# Minibinder variants against a UspA domain-containing protein

The starting design was a 64-residue helical minibinder that laid its first and third helices against a UspA domain-containing protein. All structures, and the effects of all substitutions, were computed predictions rather than measurements.

Target: MARVVVGVTGSLASLAALRYATALGRRDEVPVLAVLAWEPPEGEALYARMPDRAWARTWAEDARHRLEDAFVEGLGGVPSDVDLEGRVVRGAPAAVLCATADRPGDLLVLGSAPGSGRRGRLRRRAVLRAVVRRAESPVLTVPGPALLPGEARVLRRNTRTPVSGRRGPTETGVRVDGARADGGAG

Starting design: ESEVERLVKAIIKRFNTKPSRELLKEYLAKLKKVADDDEKQMALLQEFRQKMLVIFKEFKRKNN

The predicted pose of the binder on its target:
């Protein structure tokens, strides 16, 4: 194994995959590449009918923030003891992941979990099936929590672990909405 | 439900604030009135994008 490539979306399953991939890269002393694929929300076909660079830039920035948030929430920040790189790539998720994991010795890591609804579950299965069909590298799936819709939010709110006080890296300061203390230049 | 309507809803899932939800309600109603008119739907999508860009800029200013 020469490199670990992990797909990140910000879901609980993708955060579990990110943690697993990072631990694996640390253990085997190989680079870890965390990839977040994005497209304009209307899809590339519809976007191409009315291209708008400011619109696309907004979603590229959003994707970058989501990847940064995933490092905070999944890892507590960027670890200093592993070679971890984040990359934001425009394209369909399966195509981006398979094109990125194109080196001999690459391991492609994904999260897998049922979505909160029928449509979410179908979409996640479609991406996984496409990756398995197209990948030329080994593919490892990491199961996330199997929670019902809403249970993940309720569980996070109601499970104040006495040992650690909080789950995950919640001390990164004020979340995006309502944060004003650090935005003096904004 | 048209393809454009589904995509406008997908946009709101990425950035779900009160101003963006109110804009969604307005534009879904407009899109339904022109469901068979591709040119009018594209014009409405462009209007929606421009108004969403304003909302994004206001959100970023408040949170930076």
């Amino acid at each position: 194994m020469a490199r670990v490539v992990v797909g990140v979306t910000g879901s609980l399953a993708s955060l579990a995959a990110l943690r697993y991939a990072t631990a694996l890269g640390r253990r085997d002393e190989v680079p870890v590449l965390a990839v977040l694929a994005w497209e304009p929300p209307e899809g590339e076909a519809l976007y191409a009918r009315m291209p708008d660079r400011a619109w696309a830039r907004t979603w590229a920035e959003d994707a970058r923030h989501r990847l940064e948030d995933a490092f905070v929430e999944g890892l507590g920040g960027v670890p200093s003891d592993v070679d971890l790189e984040g990359r934001v790539v425009r394209g369909a998720p399966a195509a981006v992941l398979c094109a990125t994991a194109d080196r001999p010795g690459d391991l492609l890591v994904l999260g897998s979990a049922p979505g909160s609804g029928r449509r979410g579950r179908l979409r996640r299965r479609a991406v996984l099936r496409a990756v398995v069909r197209r990948a030329e590298s080994p593919v490892l799936t990491v199961p996330g929590p199997a929670l019902l819709p809403g249970e993940a939010r309720v569980l996070r709110r109601n499970t104040r672990t006495p040992v650690s006080g909080r789950r995950g890296p919640t001390e990164t300061g004020v979340r995006v909405d309502g944060a004003r203390a650090d935005g003096g230049a904004g | 439900e048209s393809e454009v309507e589904r995509l406008v809803k997908a946009i709101i899932k990425r950035f779900n604030t009160k101003p963006s939800r109110e804009l969604l309600k307005e534009y879904l109603a407009k899109l339904k009135k022109v469901a068979d008119d591709d040119e009018k739907q594209m014009a409405l999508l462009q209007e929606f994008r421009q108004k969403m860009l304003v909302i994004f800029k206001e959100f970023k200013r408040k949170n930076n």

From binder helix 1, L7 rested on target E42 and L46, I11 on target P41, W55 and W59, and R14 on target W59, with a salt bridge to target D62. From helix 3, M42, L45 and Q46 covered the patch around target L46 and M50, while binder R49, M52 and L53 gathered around target W55 and binder F56 met target T58. Binder D38 and K60 formed salt bridges with target R49 and E61, respectively.

## Step 1. M42→S and R49→L

With M42→S and R49→L in helix 3, the design was expected to be a much weaker binder than the start. Binder M42 had covered target L46, R49 and M50. Binder R49 had paired with target E42, hydrogen-bonded to the backbone of target M50 and leaned on target M50 and W55. The variant could not be placed reliably. Serine offers little nonpolar surface and leucine cannot replace arginine's polar bonds, so either or both may have been responsible.

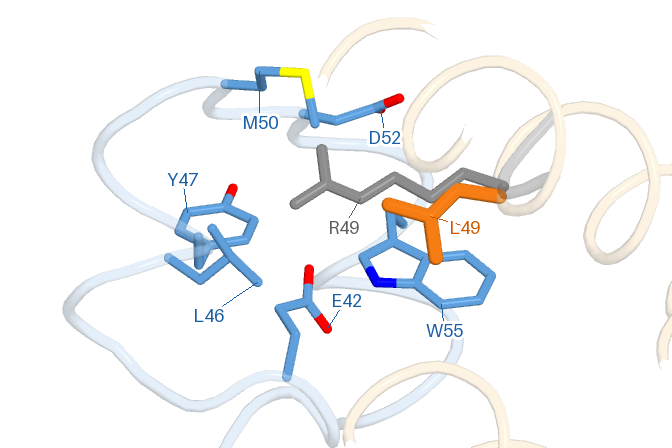
R49→L laid onto the earlier pose, with the old side chain gray, the new one orange and target residues, including E42, M50 and W55, blue. Only one of the repeated predictions is pictured each time, with dashes for its possible hydrogen bonds; the text goes by what most predictions agree on, which may be fewer bonds.

## Step 2. N64→D

N64→D left the predicted chance of binding about the same. Neither asparagine nor aspartate at the binder's last position held a lasting contact with the target.

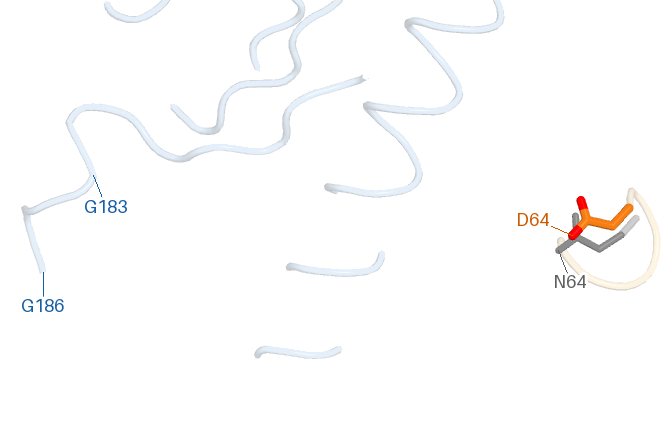
N64→D with target G183 and G186.

## Step 3. R14→L

By the model, R14→L in helix 1 made the design less likely to bind. Arginine had lain against target W59 and paired with target D62, although it was near the like-charged target R66. Leucine touched target P41 and W59 but could form no salt bridge. The binder shifted, and its L53 left target A54. The charge pair was probably worth more than relief from the nearby repulsion.

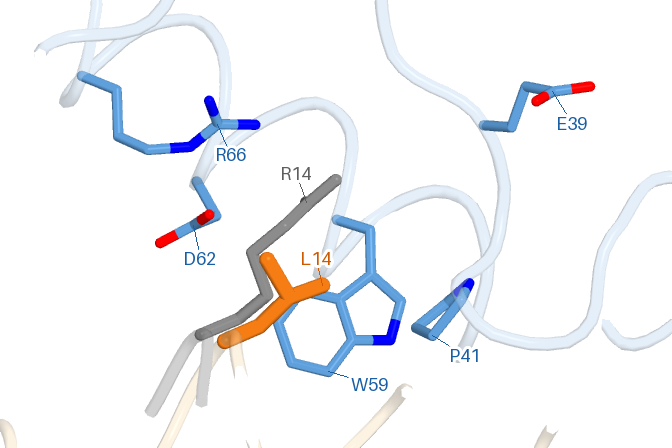
R14→L with target P41, W59, D62 and R66.

## Step 4. N63→T

The N63→T variant was expected to bind about as well as the start. The pose moved, but this position at the end of helix 3 had no stable hold on the target with either side chain.

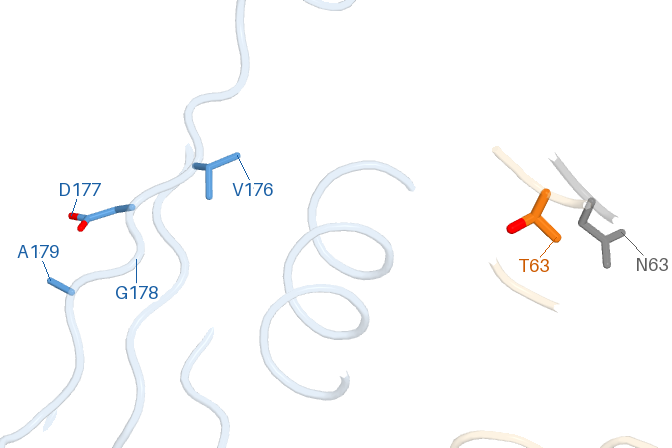
N63→T with target V176, D177, G178 and A179.

## Step 5. L53→F

A far weaker binder was expected from L53→F. Leucine on helix 3 had fitted against target A54 and W55, and with phenylalanine no dependable binding arrangement emerged. Both are hydrophobic, which suggests that the larger, rigid ring did not fit the space.

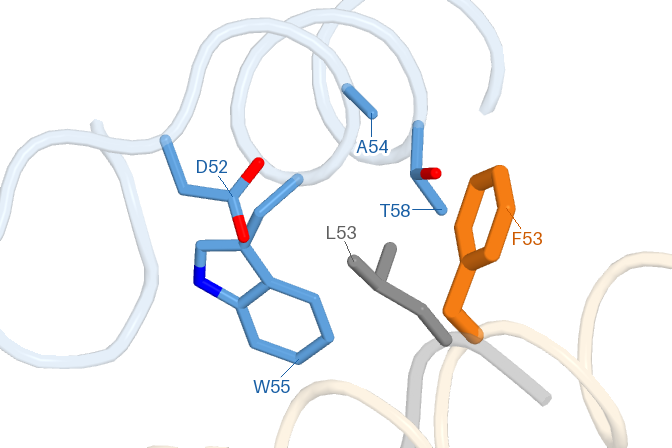
L53→F with target D52, A54, W55 and T58.

## Step 6. R61→K

R61→K made no appreciable difference to predicted binding. It kept a positive charge late in helix 3, where neither residue consistently reached the target.

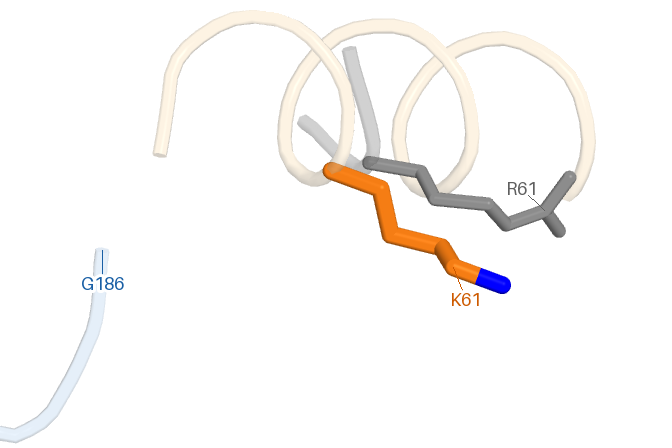
R61→K with target G186.

## Step 7. M52→S

After M52→S in helix 3, the design was much less likely to bind, by the model. Methionine had pressed against target W55, whereas the serine variant's placement was uncertain. A short polar side chain probably could not cover the tryptophan ring as the long, flexible methionine had.

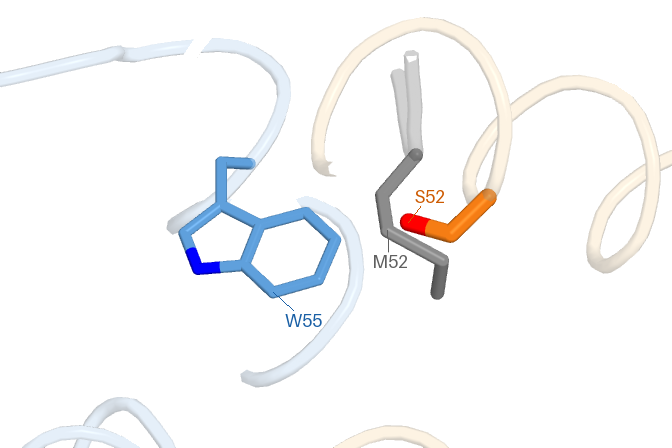
M52→S with target W55.

## Step 8. F56→R

F56→R was expected to give a weaker binder. Both residues lay against target T58 from helix 3, so the contacts alone did not explain the drop. One possibility is the cost of partly burying a charge that has no partner.

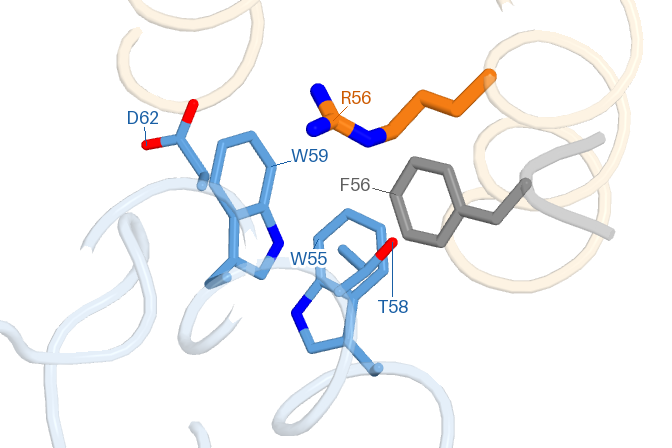
F56→R with target W55, T58, W59 and D62.

## Step 9. L7→M and Q50→Y

Together, L7→M in helix 1 and Q50→Y in helix 3 left the modelled likelihood of binding essentially unchanged. Methionine kept leucine's contacts with target E42 and L46, tyrosine gave up glutamine's hydrogen bond to target D52, and the binder moved. That bond seemed dispensable, although the two substitutions could have offset each other. The start remained the current lead.

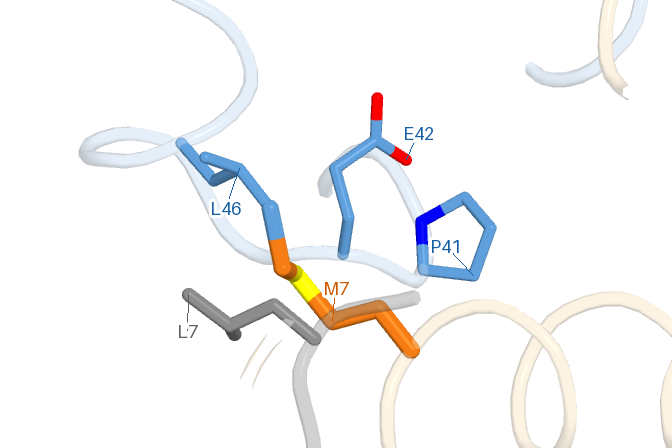
L7→M with target P41, E42 and L46.

## Step 10. F56→I and F59→W

With F56→I and F59→W in helix 3, the design was expected to be a much stronger binder, and it became the current lead. Isoleucine preserved the contact with target T58. Binder F59 had lacked a regular partner, but tryptophan reached P162 and S164 in a target loop. Its larger ring may have extended the interface, or isoleucine may have fitted the target helix better; neither substitution was tried alone.

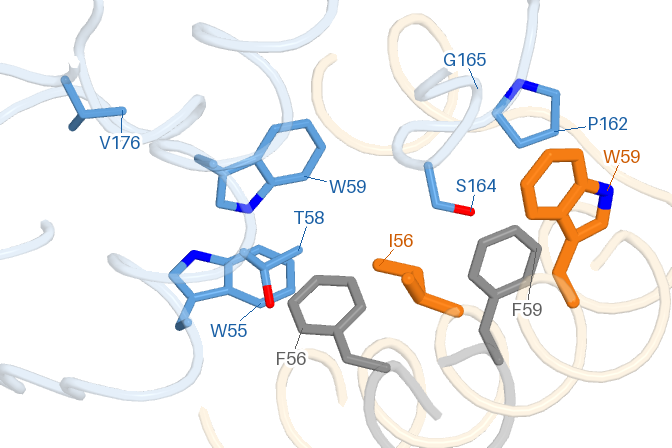
F56→I and F59→W with target W55, T58, W59, P162 and S164.

## Step 11. I12→V

I12→V in helix 1 made binding more likely, by the model, and was carried forward. Neither residue held a steady contact with the target, and binder L7 and L45 both lost contact with target L46, so the contacts did not account for the gain. The smaller side chain may have altered how the binder's helices settled together.

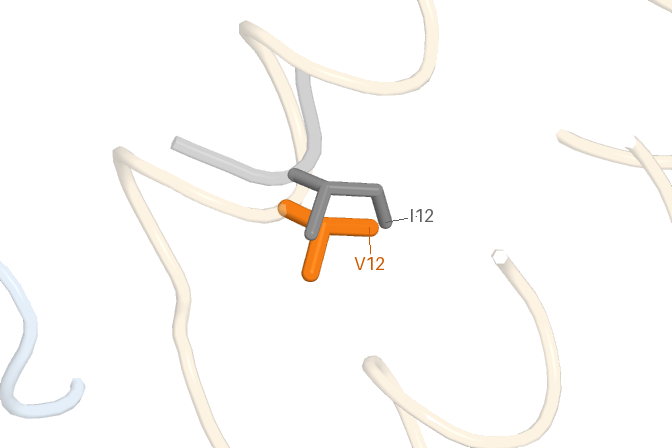
I12→V, with no target residue near enough to draw.

## Step 12. K13→H

The K13→H variant was about as likely to bind as the current lead, by the model. Lysine on helix 1 had only grazed target R160. Histidine hydrogen-bonded to it, but binder W59 came away from target S164, possibly cancelling any benefit.

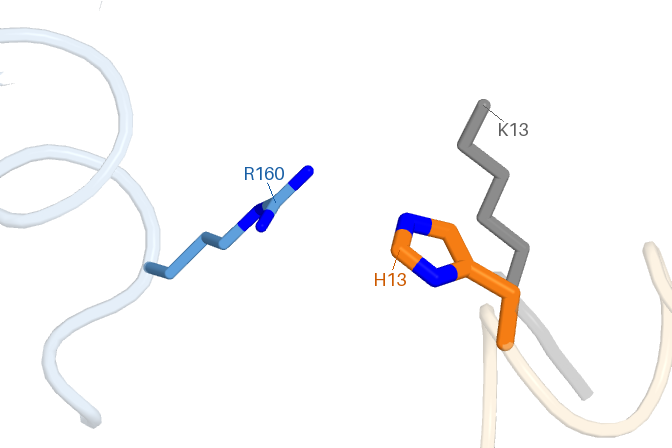
K13→H with target R160.

## Step 13. N64→S

Predicted binding held level with N64→S. In the current lead, the terminal asparagine brushed target G165. Serine had no lasting partner, and binder W59 lost target S164, suggesting that neither contact mattered much.

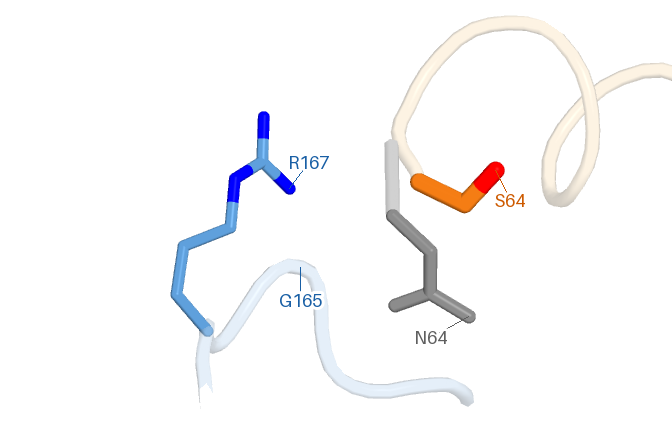
N64→S with target G165 and R167.

## Step 14. L7→G

L7→G in helix 1 was expected to yield a stronger binder and joined the current lead. Leucine had rested on target E42, while glycine only skimmed target E42 and L46. Elsewhere, binder E3 gained contact with target L46 and a salt bridge to target R49, and binder I11 reached target E42. Binder L45 and R49 stopped packing against target M50, and binder L53 left target A54. Although glycine usually destabilizes helices, removing the side chain may have let this helix sit closer than leucine or methionine allowed.

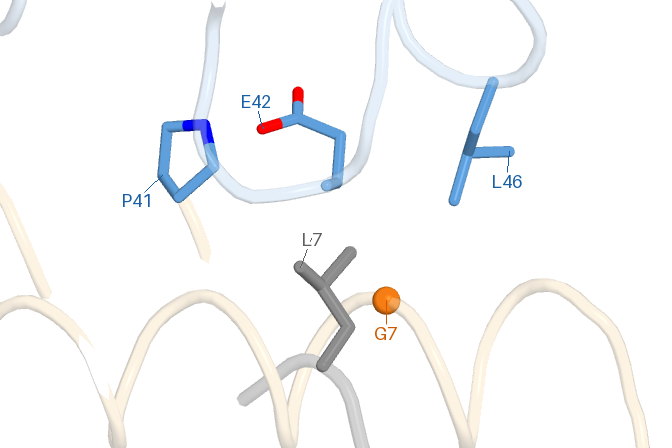
L7→G with target P41, E42 and L46.

## Step 15. E3→A

E3→A, early in helix 1, was expected to make the binder neither stronger nor weaker. Glutamate had lain on target L46 and paired with target R49, whereas alanine scarcely reached either. The salt bridge therefore seemed unlikely to explain the gain in step 14.

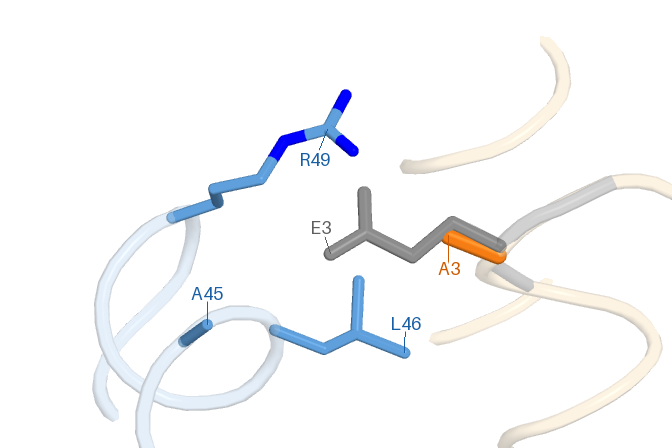
E3→A with target A45, L46 and R49.

## Step 16. M42→E

By the model, M42→E in helix 3 left the chance of binding about where it was. Glutamate kept methionine's contacts with target R49 and M50 but not with target L46. It formed a salt bridge to target R49 while binder D38 lost its own, so one charge pair apparently replaced another.

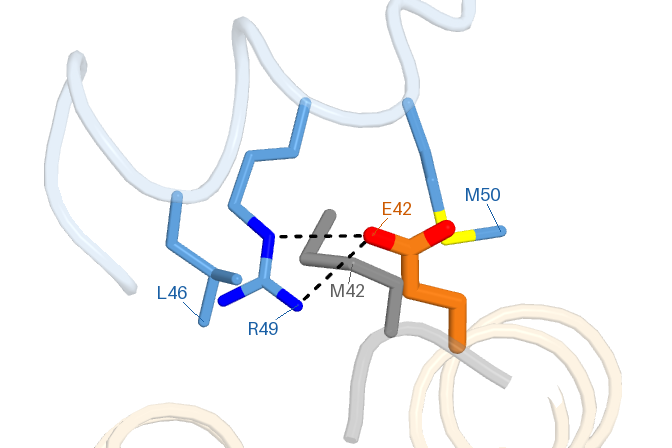
M42→E with target L46, R49 and M50.

## Step 17. F15→Q and D38→L

Combining F15→Q and D38→L produced no clear change in expected binding. In the loop after helix 1, phenylalanine had rested on target W59, which glutamine only brushed. On helix 3, leucine traded aspartate's salt bridge with target R49 for packing against that residue. Neither original interaction appeared essential in this pairing.

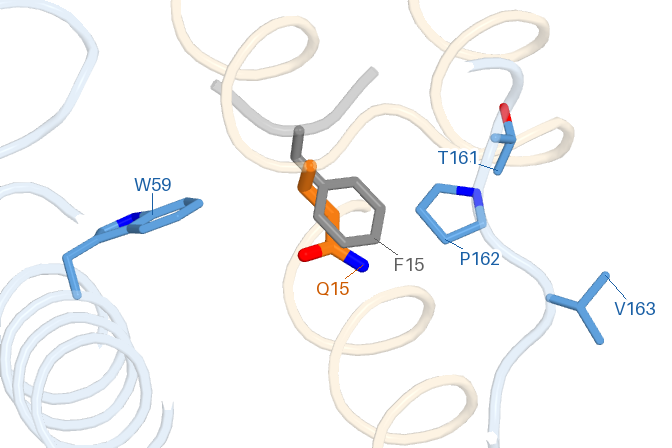
F15→Q with target W59, T161, P162 and V163.

## The best design

The design from step 14 ranked highest. It carried L7→G, I12→V, F56→I and F59→W, had a confidently predicted interface, and was expected to be a much stronger binder than the start.

Final design: ESEVERGVKAIVKRFNTKPSRELLKEYLAKLKKVADDDEKQMALLQEFRQKMLVIIKEWKRKNN

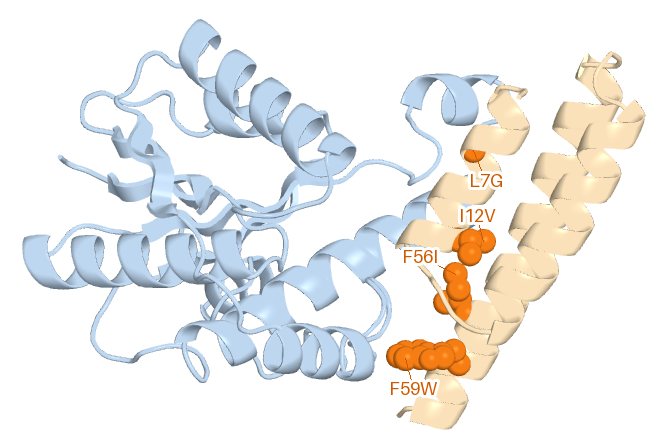
The final complex, with the target pale blue, the binder pale orange and the side chains that differ from the start as orange spheres.

## What this target wants from a binder

The predictions favored well-fitted nonpolar side chains around target W55, T58 and W59, supplied by binder I11, M52, L53 and I56. Isoleucine at binder position 56 and tryptophan at 59 were favored as a pair, although the tryptophan's loop contacts were not among the steady contacts of the final complex. On helix 1, the preference was for smaller residues at two positions, glycine at 7 and valine at 12.

Among charge pairs, binder R14 with target D62 had the clearest support. Binder R49 with target E42, and binder M42 over target L46 and M50, also looked useful, but the evidence came from a double substitution, and position 42 accepted glutamate. Binder K60 paired with target E61 but was never varied. Individual salt bridges to target R49 appeared expendable, and substitutions at binder positions 61, 63 and 64 made little difference.

The predictions disfavored a small polar residue at binder position 52, a bulky ring at 53, arginine at 56, leucine at 14, and serine at 42 combined with leucine at 49.